User: What surface of the target, a toxin, does this nanobody cover?

Target: MKFRFDVTKNSKLIEERGISFEQIIDAIEHGNVLATEIHHNIARYPNQYVFHIEIKNEVYSVPFVIEENGKTFFLKTIFPSRKARKKFLEKQNPGFDFSKPGLE

Starting binder: QLQLVESGGGLVQAGGSMRLSCAASGTITYYYFGWHRQAPGKQRELVARIAGSVANYDDSVKGRFTISRDNTKNTVYLQMNSLKVEDTAVYYCAAEDALLSVITGNYAYWGQGTQVTVSS

Co-folded model of the target and the binder:
Amino acid sequence: MKFRFDVTKNSKLIEERGISFEQIIDAIEHGNVLATEIHHNIARYPNQYVFHIEIKNEVYSVPFVIEENGKTFFLKTIFPSRKARKKFLEKQNPGFDFSKPGLE
Amino acid sequence: QLQLVESGGGLVQAGGSMRLSCAASGTITYYYFGWHRQAPGKQRELVARIAGSVANYDDSVKGRFTISRDNTKNTVYLQMNSLKVEDTAVYYCAAEDALLSVITGNYAYWGQGTQVTVSS
């Protein structure tokens, strides 16, 4: 499994938000993925997905695309998400069905 | 591909404790896990979920049950304390691949279940 990202975008995220793609990748590799969803706006962002990642009791949403090889995840950005925090960290029953595809 | 086997169920007196185990056939690092239960005549319900180190609980078990995982042993646990008769059910462990399931469709892996019976 491979991850890619734009180095210039990463520098801006570090400077402006204090979070890096390297931190996100480390969290994923340690299994701190709370959920993975298909992007809610399929019409505008077809084939785009979102990781919801826990780092030190904070929840970040990370839009990504899957490159043509099917094994490389290109991470687009990182933003803190109160909606994802409520849904996946704070809620008792997040409403997931293990037998169905994930939806927002 | 991932096989799950529950163990640790049995008969227990109300107010007692029991620990269930879910042994996986492979590495569990990238999997979400849930404990579900199904009582006679009822629908299967999620009672506890763990993703990474984050656990969520149904209100009916919050404060009494604890889900945990040991990635080095490929095992997930459900510690059940202060058991009540209404906790009587078959308990199922389920897993979903957190990284790949969104690509290939939702693949949930289920164990065969372990019976928990709480007597008064």

Reply: It covers a strand carrying target L34 to I38, nearby aromatics Y49, F51 and F73, a helix around I28, and the stretch from L89 onward. The binder's CDR1 meets the helix and strand, CDR2 reaches the later stretch, and CDR3 lies against the aromatics. All structures and binding outcomes here are predicted from models of the complex, not measured.

User: How does the binder swap Y30M+Y57F fare?

Reply: It comes out level with the start, which remains the baseline. In CDR1, M30 keeps target I28 but trades M1 and E29 for V33 and F51. In CDR2, F57 loses a backbone hydrogen bond with target Q92.

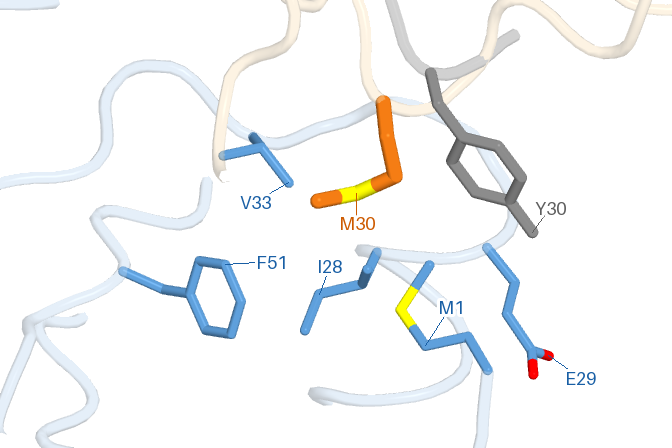
Y30M near target I28, V33 and F51, with the old side chain gray, the new orange and target residues blue. The close-ups each come from a single predicted structure, whose polar contacts are dashed; the text counts only contacts that most of the models share.

User: What about Y32L+G52Y?

Reply: Predicted binding is far weaker. Binder Y32 hydrogen-bonds to target A35 and T36, and G52 to target G31. The candidate has no reliable pose, so neither swap can be singled out.

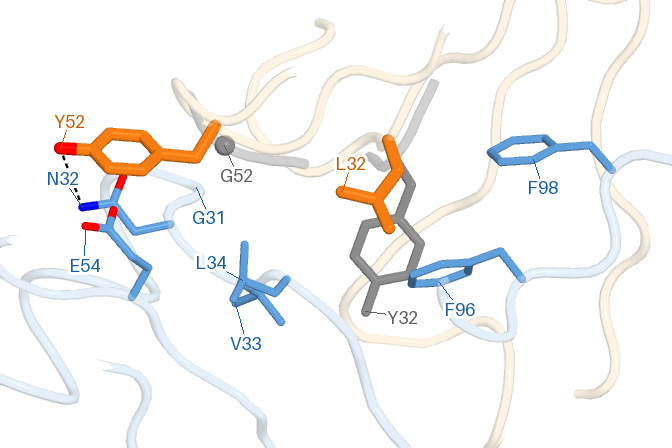
Y32L+G52Y beside target G31, V33 and L34.

User: And Y30K?

Reply: It comes out behind, with an uncertain pose. Binder Y30 rests against target M1, I28 and E29. Since methionine is tolerated, this largely nonpolar patch may resist a charge.

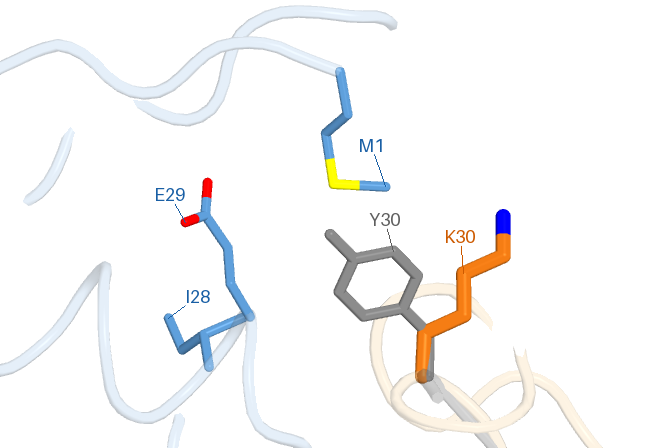
Y30K with target M1, I28 and E29.

User: What does E96I+V102A do in CDR3?

Reply: The calculation disfavors it and finds no dependable pose. Binder E96 has no stable target contact, while V102 touches target T36, I38 and Y49. Alanine may underfill that site, though either swap could be responsible.

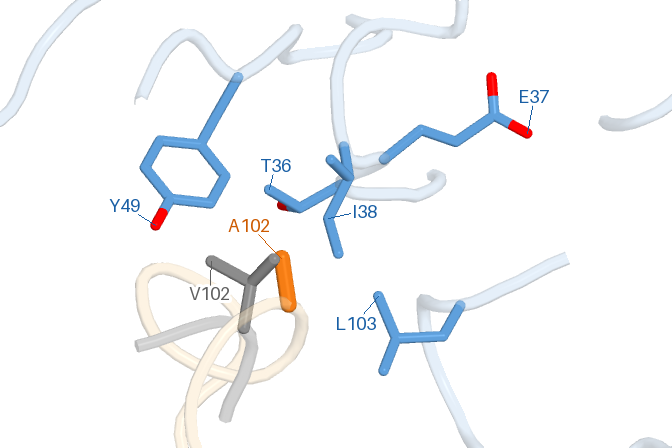
V102A facing target T36, I38 and Y49.

User: And Y30M+N56K?

Reply: The prediction hardly moves. Binder M30 now meets target M1 and F51. K56 leans on target Q92, replacing a hydrogen bond to K91 and contact with P94, so those seem dispensable.

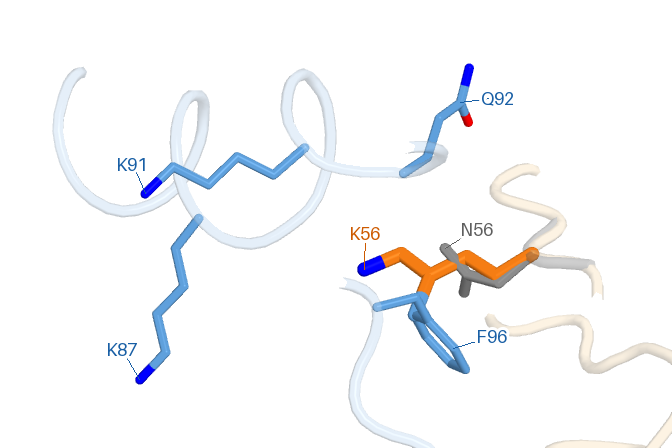
N56K near target K91 and Q92, with the old binder overlaid on the new pose.

User: What about V102P?

Reply: It roughly ties with the baseline and is not kept. Proline retains target T36 and Y49 but loses I38, while binder R49 picks up target P94.

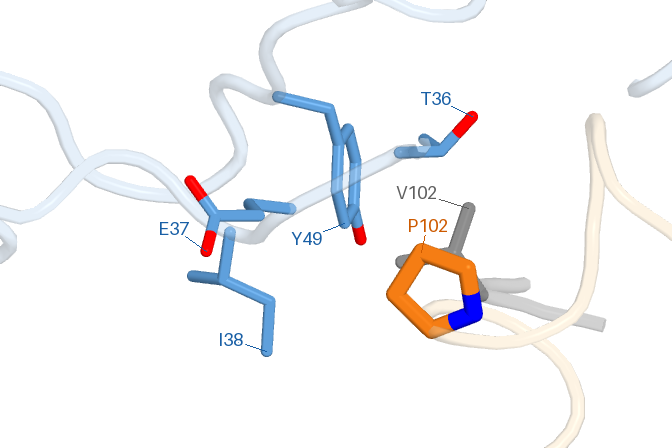
V102P beside target T36, I38 and Y49.

User: How about E96D+I103R?

Reply: It falls far behind, with no trustworthy pose. Binder I103 sits against target I66 and F73, hydrophobic partners that probably suit arginine poorly, although E96D may contribute.

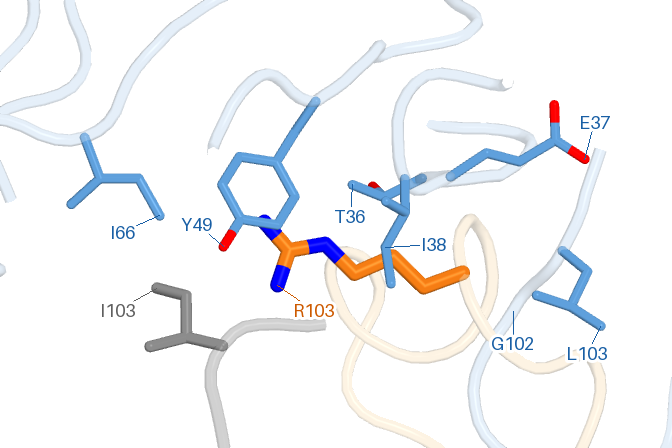
I103R overlaid on the earlier pose, near target I38, Y49 and I66.

User: And S53Y?

Reply: Predicted binding is about the same. Serine grazes target N32 and E54, and tyrosine only N32, so the ring apparently finds little to hold.

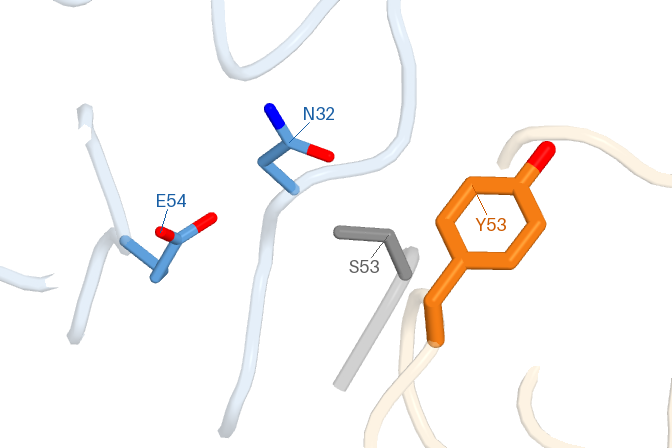
S53Y with target N32 and E54.

User: What happens with N106K?

Reply: The calculation is indifferent. Lysine gives up asparagine's contact with target K100, suggesting that it matters little.

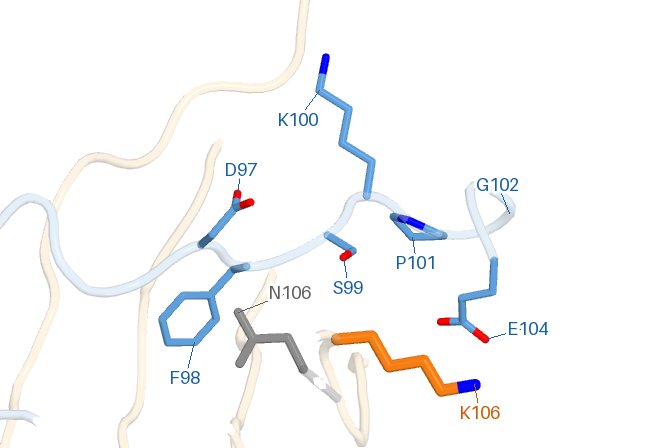
N106K near target K100 and P101.

User: And T29N+N106S?

Reply: This candidate comes out even. Binder residue 29 moves from target H30 to E29, hydrogen-bonding to its backbone, while S106 only brushes target K100. Lost packing on target L34 and A35 may offset the new bond.

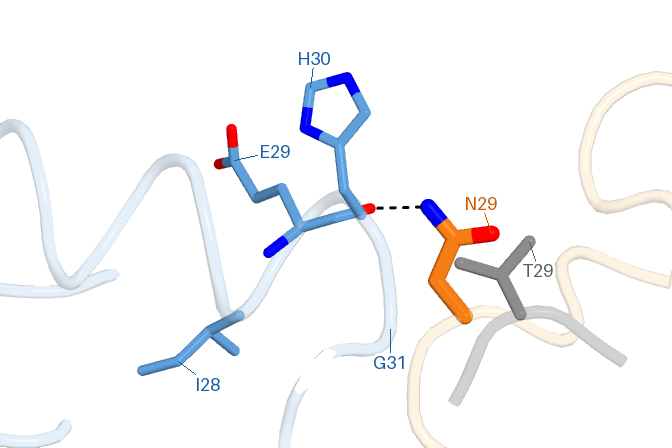
T29N beside target E29 and H30.

User: What about G52Q?

Reply: Predicted binding is weaker, and the pose is unclear. Binder G52 pairs backbone to backbone with target G31. Both candidates that add a side chain here suffer, so space or backbone shape may favor glycine.

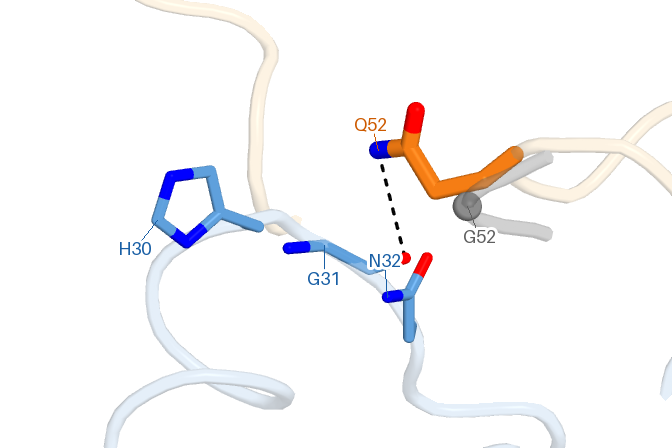
G52Q near target H30, G31 and N32.

User: How does Y32H+S53N fare?

Reply: It comes out far ahead and becomes the baseline. Binder Y32 spans target V33 to T36, whereas the smaller H32 hydrogen-bonds to the V33 backbone. N53 merely grazes target N32. The pose shifts, and binder T29 gains a bond to the target E29 backbone while G52 loses its own to G31. Histidine may fit the strand better, but the swaps are not separated.

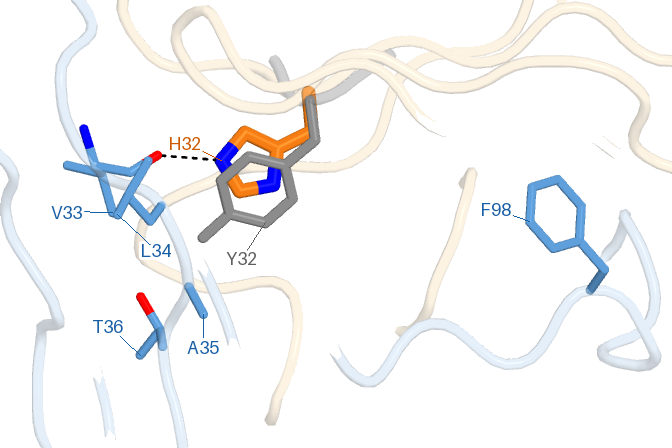
Y32H along target V33 to T36.

User: From there, what about N106D+Y107H?

Reply: It is disfavored by the calculation. Both binder residues originally just skim the target. D106 loses touch, while H107 bonds to the target P101 backbone and packs along P101 to L103. The pose shifts, and CDR1's lost contacts with target M1, E29 and G31 may outweigh those gains.

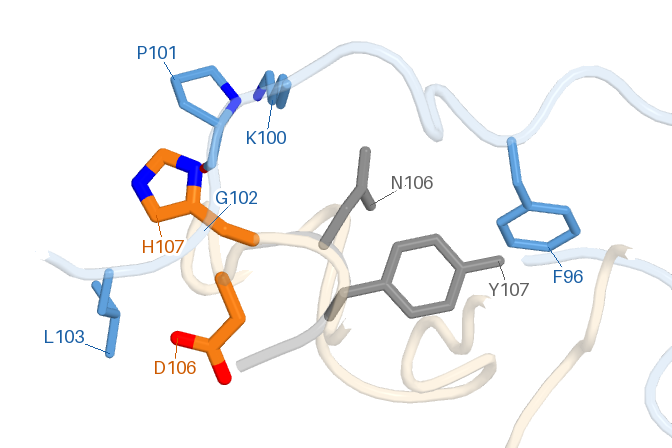
N106D+Y107H near target K100 to L103.

User: And A55T+S101G?

Reply: The prediction is essentially unchanged. Binder residue 55 brushes target Q92 either way, and residue 101 has no lasting contact before or after.

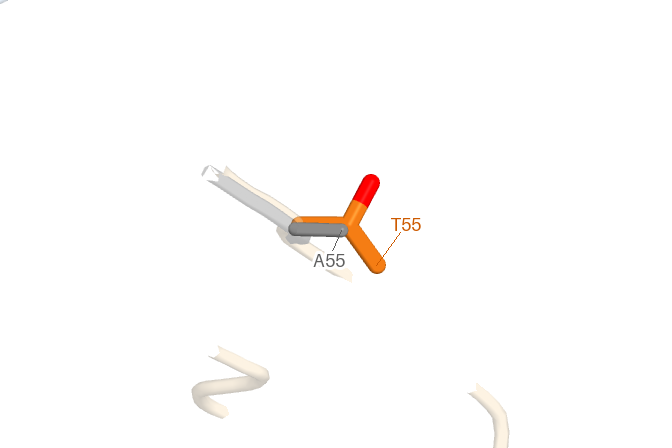
A55T, with no target residue close enough to draw.

User: What does V102P do on this baseline?

Reply: Predicted binding is stronger, and the swap is carried forward. Valine here reaches only target I38 and Y49, and proline adds T36 and E37. The same swap is neutral on the starting design, so the rigid ring probably suits the shifted pose.

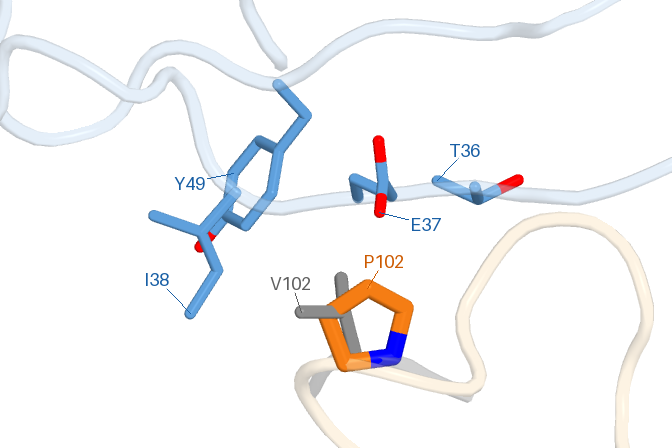
V102P with target T36, E37, I38 and Y49.

User: How about Y57F+S101G?

Reply: It lands far behind in the prediction. Binder residue 57 loses its backbone hydrogen bond to target N93, residue 101 stops grazing target T36, and binder L99 loses its backbone bond to T36. Each swap appears in an earlier neutral candidate, so the cost seems to depend on the pairing or the baseline.

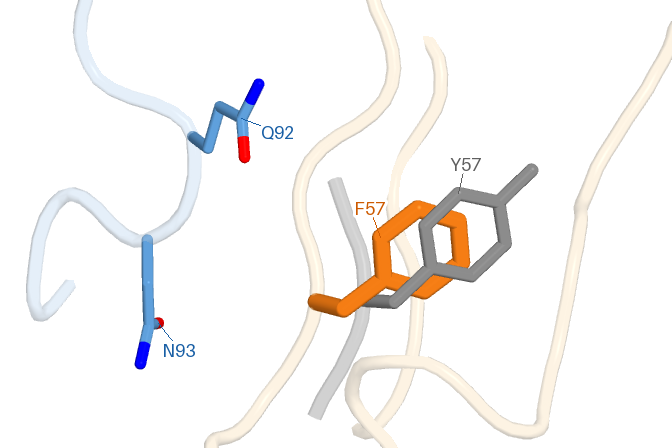
Y57F beside target Q92 and N93.

User: And N53S+Y57Q?

Reply: The calculation favors it, making it the baseline. The restored binder S53 hydrogen-bonds to target E54, where asparagine only brushes N32. Q57 gives up the bond to target N93 and skims F98, while binder V54 gains target L89 and T29 regains E29 and G31. A hydroxyl suits glutamate, but neither swap can take sole credit.

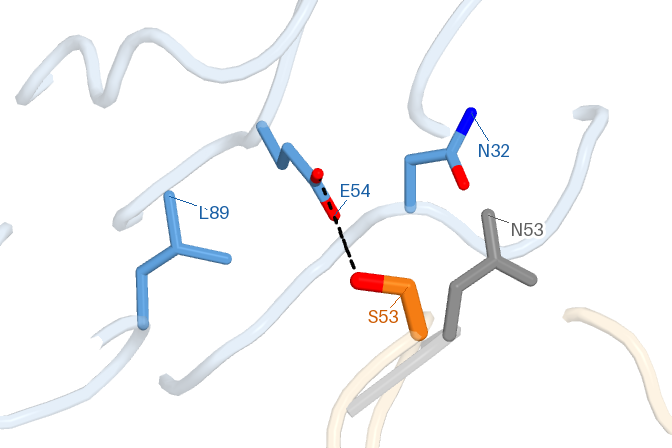
N53S near target N32, E54 and L89.

User: What about N56S+L100F?

Reply: Predicted binding is much weaker. Binder S56 keeps target F98 and trades N93 for Q92 and P94, while F100 touches target F73 as leucine does. Binder T29 loses target E29 and G31, and A98 loses V33. Those same losses accompany the favored V102P, so the contacts do not readily explain the drop.

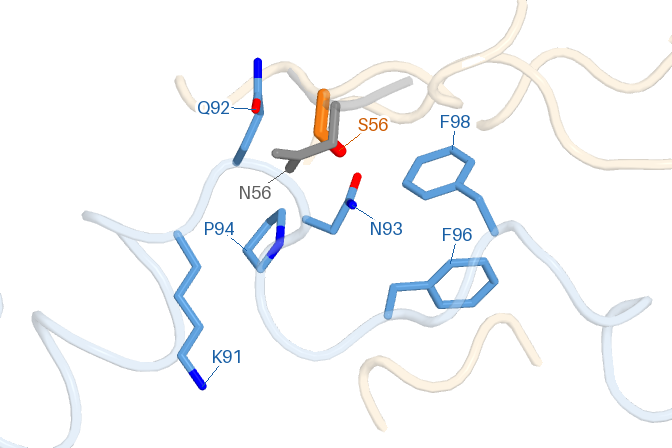
N56S among target Q92, N93, P94 and F98.

User: Which design is best overall?

Reply: The one carrying Y32H+Y57Q+V102P, which comes out far ahead of the start and has a confidently modeled interface.

Its sequence: QLQLVESGGGLVQAGGSMRLSCAASGTITYYHFGWHRQAPGKQRELVARIAGSVANQDDSVKGRFTISRDNTKNTVYLQMNSLKVEDTAVYYCAAEDALLSPITGNYAYWGQGTQVTVSS

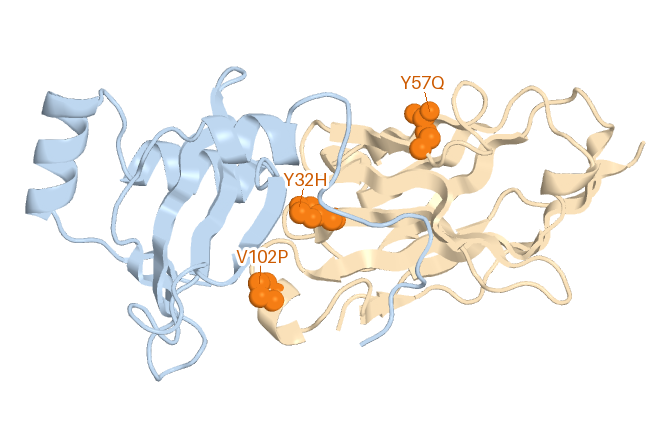
The whole complex, target pale blue and binder pale orange, with Y32H+Y57Q+V102P as orange spheres.

User: What does this target want from a binder?

Reply: The predictions favor a nonpolar CDR3, with L99 against target I28, F51 and F73, L100 on F73, I103 on Y49, and a compact P102 over T36 to I38 and Y49. In CDR1, they favor a large uncharged residue at 30 beside target I28.

Modest polar side chains supply hydrogen bonds: binder T29 and H32 to the backbone of target E29 and V33, and S53 to target E54. Binder V54, R49 and N56 cover target L89, F96 and F98.

They disfavor lysine at binder position 30 and bulk at 52. On the weaker evidence of paired swaps, they also argue against leucine at 32, alanine at 102, arginine at 103, and the combinations N106D+Y107H, Y57F+S101G and N56S+L100F. Once the pose shifts, a previously neutral swap can be worth another try.